# Fitting a minibinder to a tail assembly chaperone

Our starting design is a helical minibinder of 81 residues. Its second and third helices lie against a tail assembly chaperone, whose sequence here may represent just one domain.

Target: MSNFDLANFRKAKFQERVEDVPLSGLTASGFGGYEGEGEETKALPVVFQVRGLTAEELAKADQEADNSKLLLEVAERLAGTESERAKGLLDGLGLGDGTPKALAKKLSHVQMAVLKPSLKIQDVVRIADAYPMDFLELTVHIYNLTGQGKVAQVKRKPSGKSQTSKPA

Starting binder: SSEEAERELRRLLRELKRLLPRIENPYLKEFVDDRIKAIERFLRASSSGSSSLSPSSRRARIRFFRRQGRFLIRELRELLQ

Predicted starting complex, target first:
Amino acid sequence: MSNFDLANFRKAKFQERVEDVPLSGLTASGFGGYEGEGEETKALPVVFQVRGLTAEELAKADQEADNSKLLLEVAERLAGTESERAKGLLDGLGLGDGTPKALAKKLSHVQMAVLKPSLKIQDVVRIADAYPMDFLELTVHIYNLTGQGKVAQVKRKPSGKSQTSKPA
Amino acid sequence: SSEEAERELRRLLRELKRLLPRIENPYLKEFVDDRIKAIERFLRASSSGSSSLSPSSRRARIRFFRRQGRFLIRELRELLQ
């Protein structure tokens, strides 16, 4: 008999891994608001809630990048800000060859994976352009969660030791 | 100085290369590898004199990659502990 318990696997429930990501650039600009008065005024943290991407969502992001909608949004943004900085941003965001498709894919990944707040693609473009380090931080956490997968509800521990997955 | 910043960027690049094989997560590993390659391409172009960037644009690109390298190393050390 196989050592894969297909019956229990078919019944299993899977939970998304979720993580809160504080964003220092957006926080410093005051987009989380303020508390306190006078010299004790303190910027409240901006925190985005993110999850990992599924195989279906990764495929959808490829599809959207090929369909040129995201490329049109990126192109319109870049046409208004064509500069060494815009080229540096594309290179700096890990888009390899600096193609609009690679950037469009990253933007789509962030848009789909941020649970709170609910973002439009134009919001993600503005974040990537104005707060490139915050954008980088979001992508690192999203890809970390994507590689970890989901958390199965464990009905019975197998023999042999296994690590409990961390829920987000 | 620009030379001092470039030395730091090369140090950060070495550390990223040291951390890369420890990343088991293939999505994160691919992302970090792409970052390493982008920095290497920039540094090779600068060293060979084949870069068309103005001195001010080159300095800005070095500072940007340095910020990126510092951030990635901090995050990777936390994730890999």

Nothing here is measured in a laboratory: all structures and effects on binding are computed.

Binder residues Y27, F31, F71 and L72 rest along the target's helical stretch from P132 to Q148, while N25 hydrogen-bonds to its backbone. Binder residues R35, R41, R61 and Q68 make polar contacts with the target between D91 and G96.

Each variant carries replacements in the binder and is compared with the parent, the best design so far.

## 1. D34T and Q68Y

D34 has no steady partner, while Q68 hydrogen-bonds to the target's G92 backbone and touches L136. If we introduce D34T and Q68Y, should we expect improvement?

No, expect a steep decline, so we keep the parent. The variant cannot be placed reliably on the target. Tyrosine may be unable to reproduce glutamine's hydrogen bond, but either replacement could be responsible.

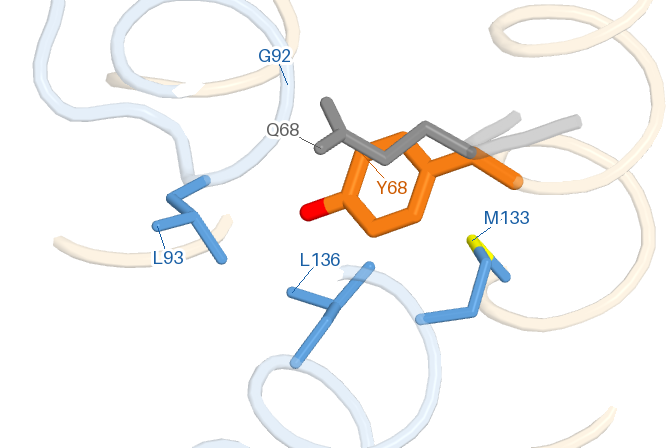
Q68Y near target G92, M133 and L136, with the old side chain gray, the new one orange and target residues blue. In every panel, a dashed line is a polar contact in that particular model; the text counts only contacts that most of the models share.

## 2. Y27N

Y27, in the second helix, lies against target L58, T146 and G147. What would you predict for engagement after Y27N?

Probably much weaker engagement, and the parent stays. No dependable pose emerges. Small, polar asparagine presumably cannot cover the surface that the ring does.

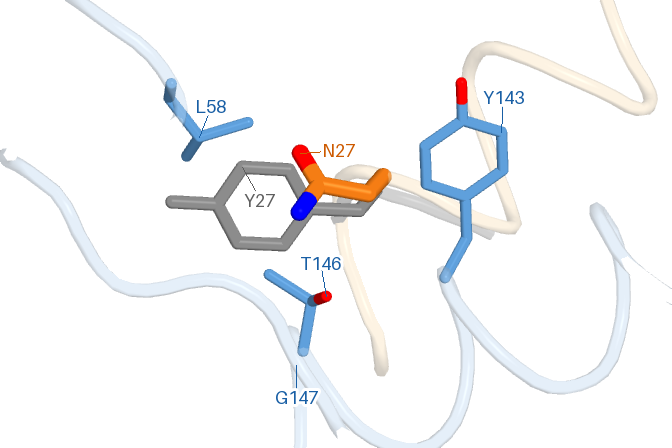
Y27N overlaid on the parent's pose, beside target L58, Y143, T146 and G147.

## 3. L28A

Its neighbor L28 only grazes target V140, Y143 and N144. Which binds more strongly, L28A or the parent?

The parent, by a wide predicted margin. The variant's position is uncertain. Such light contacts hardly explain this; perhaps leucine also supports the binder's own fold.

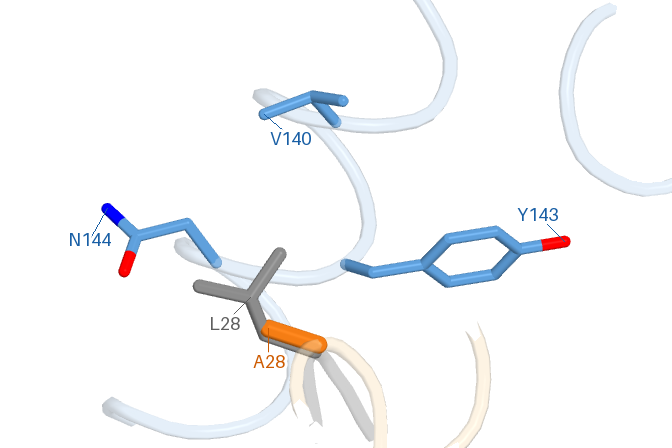
L28A overlaid on the parent's pose, near target V140, Y143 and N144.

## 4. L28V and R61E

L28 sits at the margin of the interface, and R61, in the third helix, forms a salt bridge with target D91. Is binding impaired by L28V with R61E?

Yes, severely in the prediction, so neither is kept. No convincing complex appears. Glutamate could repel D91, and valine is shorter and less suited to helices than leucine, but we cannot separate their effects.

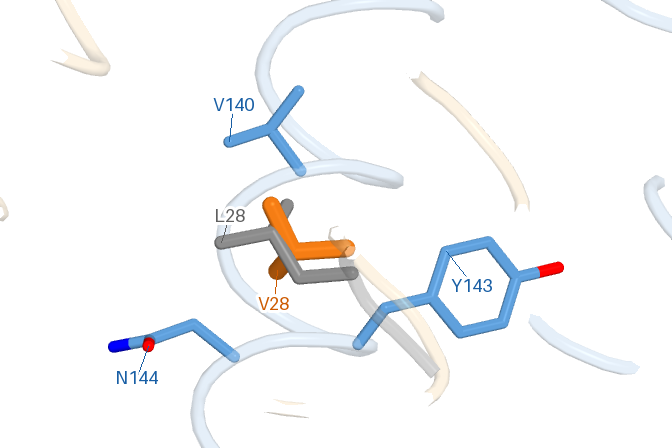
L28V overlaid on the parent's pose, near target V140, Y143 and N144.

## 5. L53H

L53 sits in a loop without lasting target contact. Do you think L53H pushes affinity up or down?

Neither, the prediction suggests, and the parent remains. Histidine finds no steady partner either, which likely explains the indifference. Elsewhere, binder L72 loses touch with target L136 at no apparent cost.

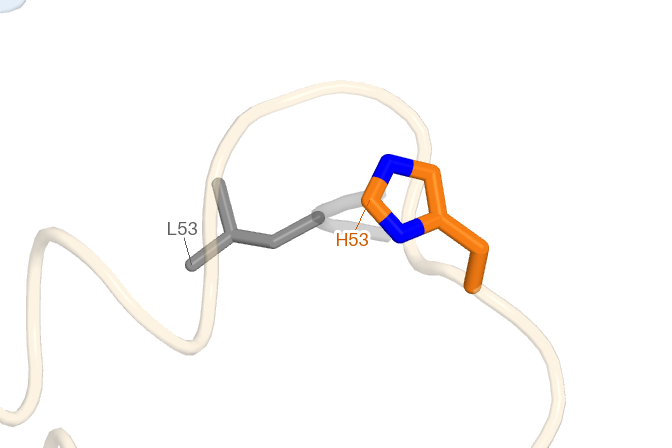
L53H with the parent overlaid on the new pose, and no target residue near enough to draw.

## 6. F31Y and S57D

F31, in the second helix, touches target K106, L136, V140 and Y143. S57, in the third, brushes target E84. Should we expect F31Y with S57D to help?

No, expect a decline; both are dropped. The binding arrangement is unresolved. A hydroxyl may be unwelcome in this largely nonpolar site, or aspartate may repel E84.

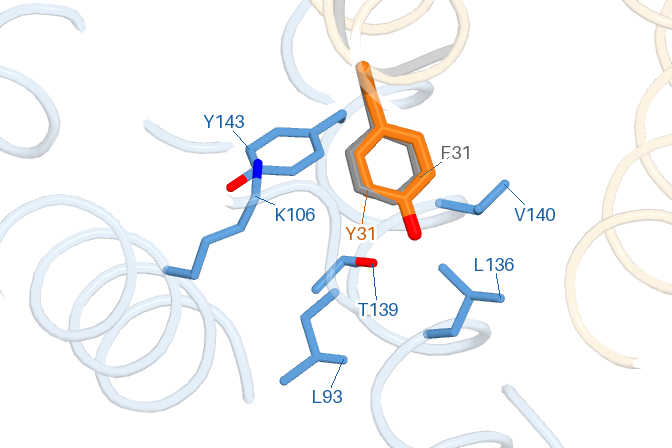
F31Y overlaid on the parent's pose, among target K106, L136, V140 and Y143.

## 7. D34N

D34, in the second helix, has no consistent contact with the target. What happens to engagement with D34N alone?

It probably becomes much weaker, and we retain aspartate. The variant has no trustworthy pose. The parent's contacts offer no explanation, but since the shape hardly changes, the negative charge may matter.

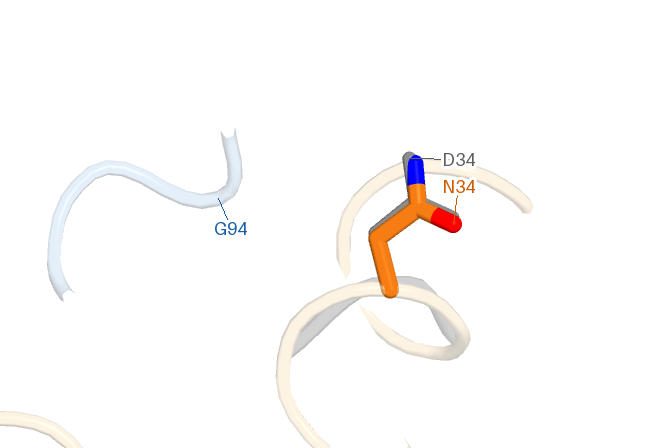
D34N overlaid on the parent's pose, near target G94.

## 8. Y27A

Y27 spreads its ring over target L58, T146 and G147. How does Y27A rank against the parent?

The parent is predicted to bind far more strongly and stays. Placement is again unreliable. Alanine favors helices and is nonpolar, so its failure alongside asparagine suggests that this site needs a large side chain.

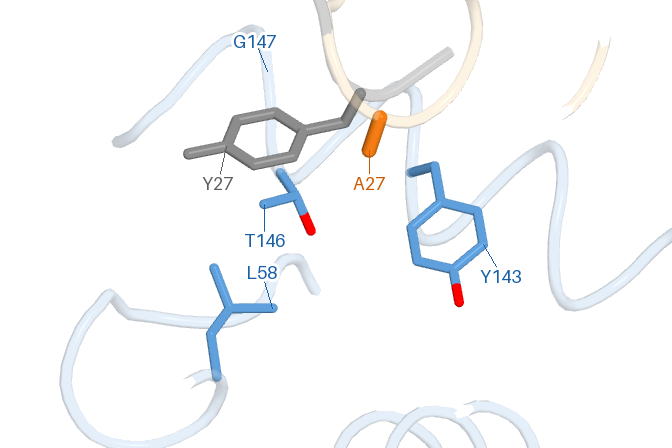
Y27A overlaid on the parent's pose, beside target L58, Y143, T146 and G147.

## 9. R61Q and F71K

In the third helix, R61 pairs with target D91, and F71 covers target M133, L136 and E137. Do R61Q and F71K impair binding?

Yes, the prediction is weaker, and we discard both. No clear pose is found. Giving up either the salt bridge or the ring's nonpolar surface could account for it.

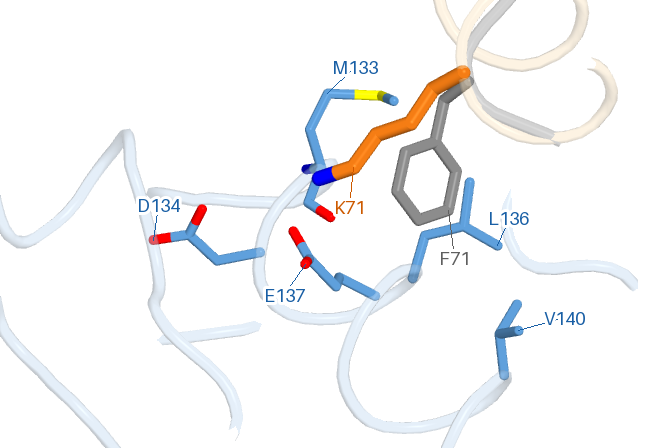
F71K overlaid on the parent's pose, near target M133, L136, E137 and V140.

## 10. D34W and R35G

D34 lacks a steady partner, whereas R35 hydrogen-bonds to the target's G92 backbone. Would you say D34W with R35G moves affinity up or down?

Down, as modelled, leaving the parent in place. Where the variant sits is unclear. Tryptophan removes a charge, while glycine gives up the bonding side chain and may loosen the helix; either could contribute.

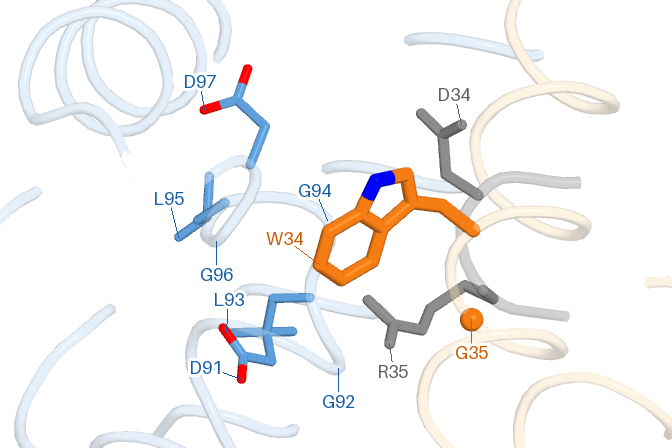
D34W and R35G beside the target stretch from D91 to D97.

## 11. F31L

F31 nestles among target K106, L136, V140 and Y143. If we introduce F31L, should the binder improve?

Yes, a large improvement is expected, and this variant becomes the parent. Leucine keeps V140 and Y143, leaves K106 and L136, and reaches T139. Binder F71 now also touches target V140, and binder E75 no longer sits close to the like-charged target E137. A smaller, more flexible hydrophobic side chain may let the helices settle more comfortably.

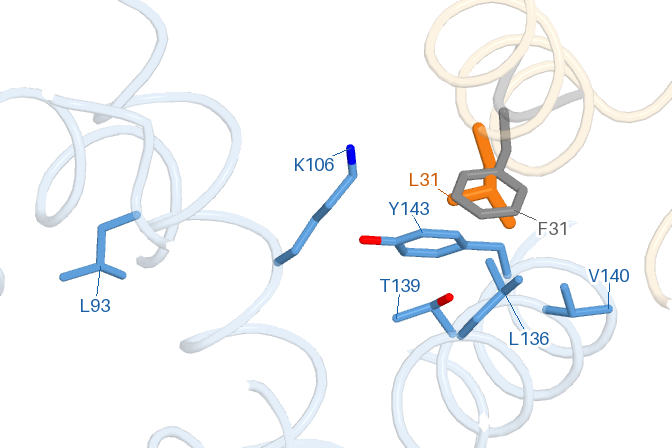
F31L among target K106, L136, T139, V140 and Y143.

## 12. L72F

L72, in the third helix, touches target L136. What do you predict for engagement with L72F?

Probably much weaker engagement, so leucine stays. Phenylalanine keeps L136 and adds V140, so the contacts alone do not explain the loss. The ring may crowd the interface or the binder's core.

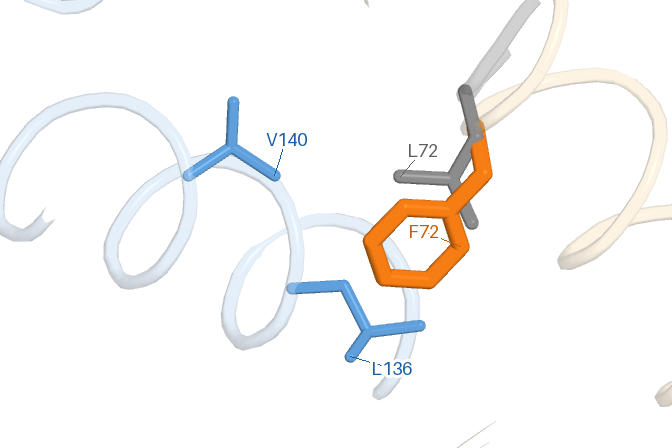
L72F against target L136 and V140.

## 13. L31F and L72I

L31 meets target T139, V140 and Y143, and L72 meets L136. Which binds more strongly, the parent or a variant with L31F and L72I?

The parent, by far in the prediction, and we keep it. F31 trades T139 for L136, and I72 has no steady contact. Binder F71 loses target M133 and L136, and binder D34 loses the salt bridge it makes with target K106 in this parent. Undoing F31L plausibly hurts, but isoleucine's share is unknown.

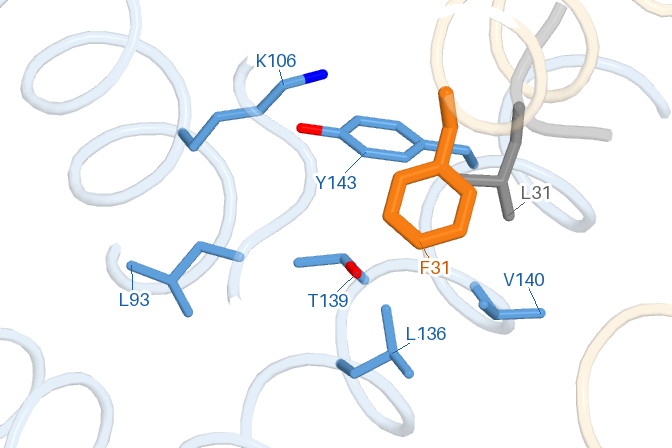
L31F among target K106, L136, T139, V140 and Y143.

## 14. N25T

From the loop before the second helix, N25 hydrogen-bonds to the backbone of target Y143 and N144. Does N25T impair binding?

Yes, the predicted damage is severe, and asparagine stays. No secure pose emerges. Threonine is also polar, but its shorter, branched side chain probably cannot make the amide's bonds.

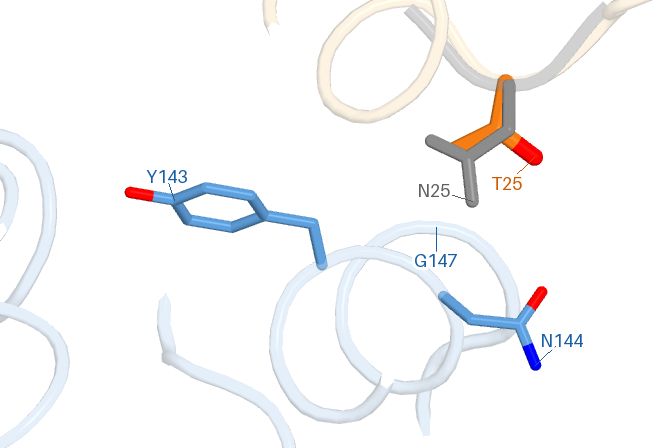
N25T overlaid on the parent's pose, near target Y143, N144 and G147.

## 15. F71Y

F71 now lies across target M133, L136, E137 and V140. In your opinion, does F71Y send affinity up or down?

Up, by prediction, giving us a new parent. Tyrosine touches the same residues, so the contacts leave the gain unexplained. Its hydroxyl may suit the polar edge near E137 while the ring preserves the packing.

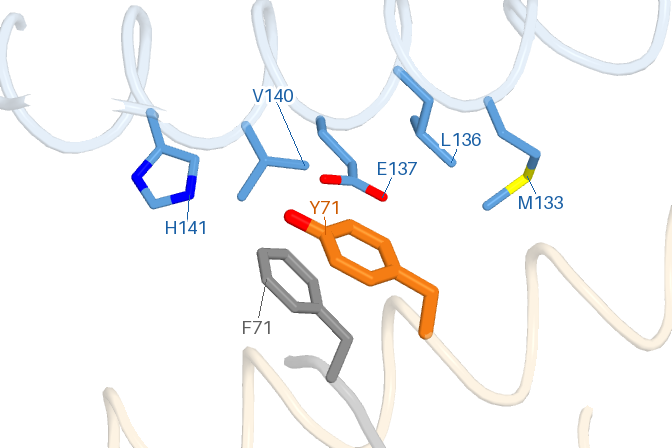
F71Y beside target M133, L136, E137, V140 and H141.

## 16. Y71K

Y71 covers that same patch of target M133, L136, E137 and V140. Should we expect Y71K to improve the binder?

No, expect a sharp decline; tyrosine is retained. The variant cannot be positioned with confidence. Although lysine could in principle pair with E137, this surface seems to prefer a broad ring.

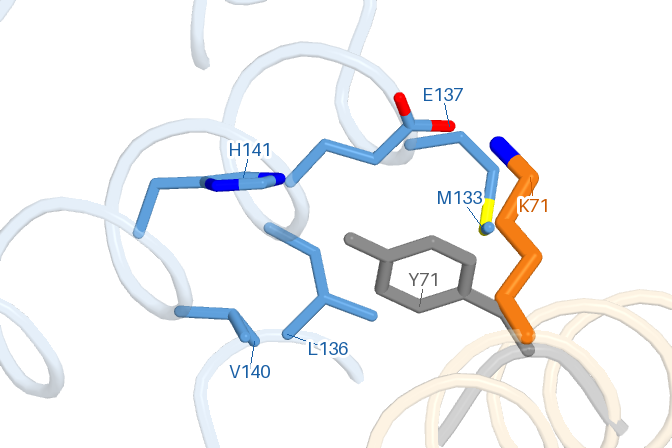
Y71K overlaid on the parent's pose, beside target M133, L136, E137 and V140.

## 17. Y27F and D34E

In this parent, Y27 contacts target L58, Y143, T146 and G147, while D34 touches target G94 and forms a salt bridge with K106. How will Y27F with D34E affect engagement?

It probably becomes stronger, and both are carried forward. F27 keeps the ring's partners, and E34 holds K106 while leaving G94. Shedding the hydroxyl may suit the patch, or glutamate's reach may ease the salt bridge; neither can be credited alone.

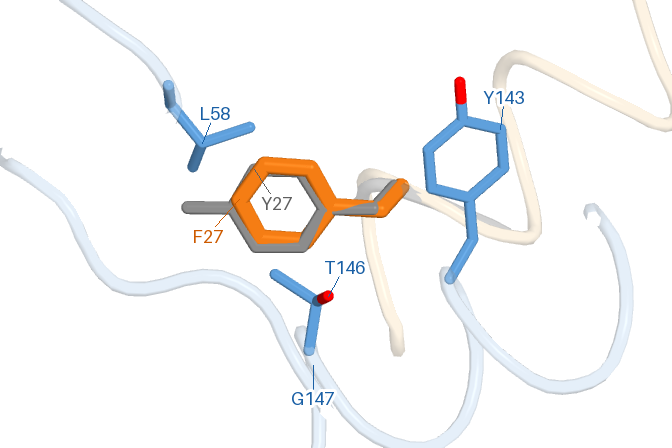
Y27F against target L58, Y143, T146 and G147.

## What this target wants

The best design combines Y27F, F31L, D34E and F71Y. It has a confidently modelled interface and is predicted to bind far better than the start.

Best binder: SSEEAERELRRLLRELKRLLPRIENPFLKELVDERIKAIERFLRASSSGSSSLSPSSRRARIRFFRRQGRYLIRELRELLQ

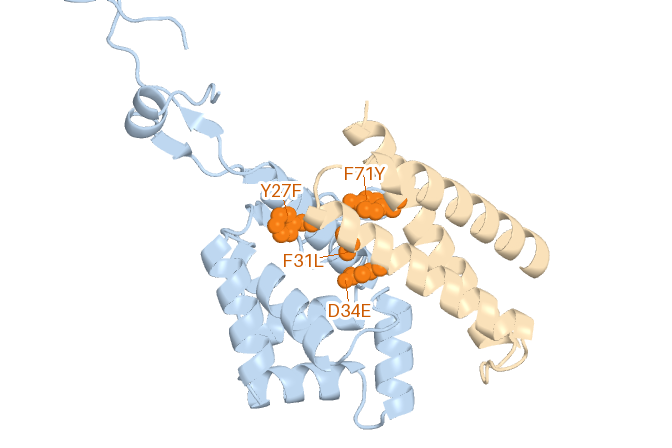
The whole final complex, with the target pale blue, the binder pale orange and the changed side chains as orange spheres.

The predictions favor fitted hydrophobic side chains along the target's helical face. They call for an aromatic ring at binder position 27 against target L58 and Y143, leucine at 31 against T139, V140 and Y143, and tyrosine at 71 across M133, L136, E137 and V140. Leucine is also preferred at binder positions 28 and 72, despite their modest contacts.

Among polar residues, they favor asparagine at 25 for the target's Y143 and N144 backbone, and an acid at 34 facing target K106. Binder R35 and Q68 bond to the backbone of target L93 and G92 respectively, and F64 covers G92, P132 and M133, though none is tested alone.

The predictions argue against small residues at 27 or 28, threonine at 25, neutralizing 34, lysine at 71, and phenylalanine at 31 or 72. On this target, they favor a comfortable fit over added bulk.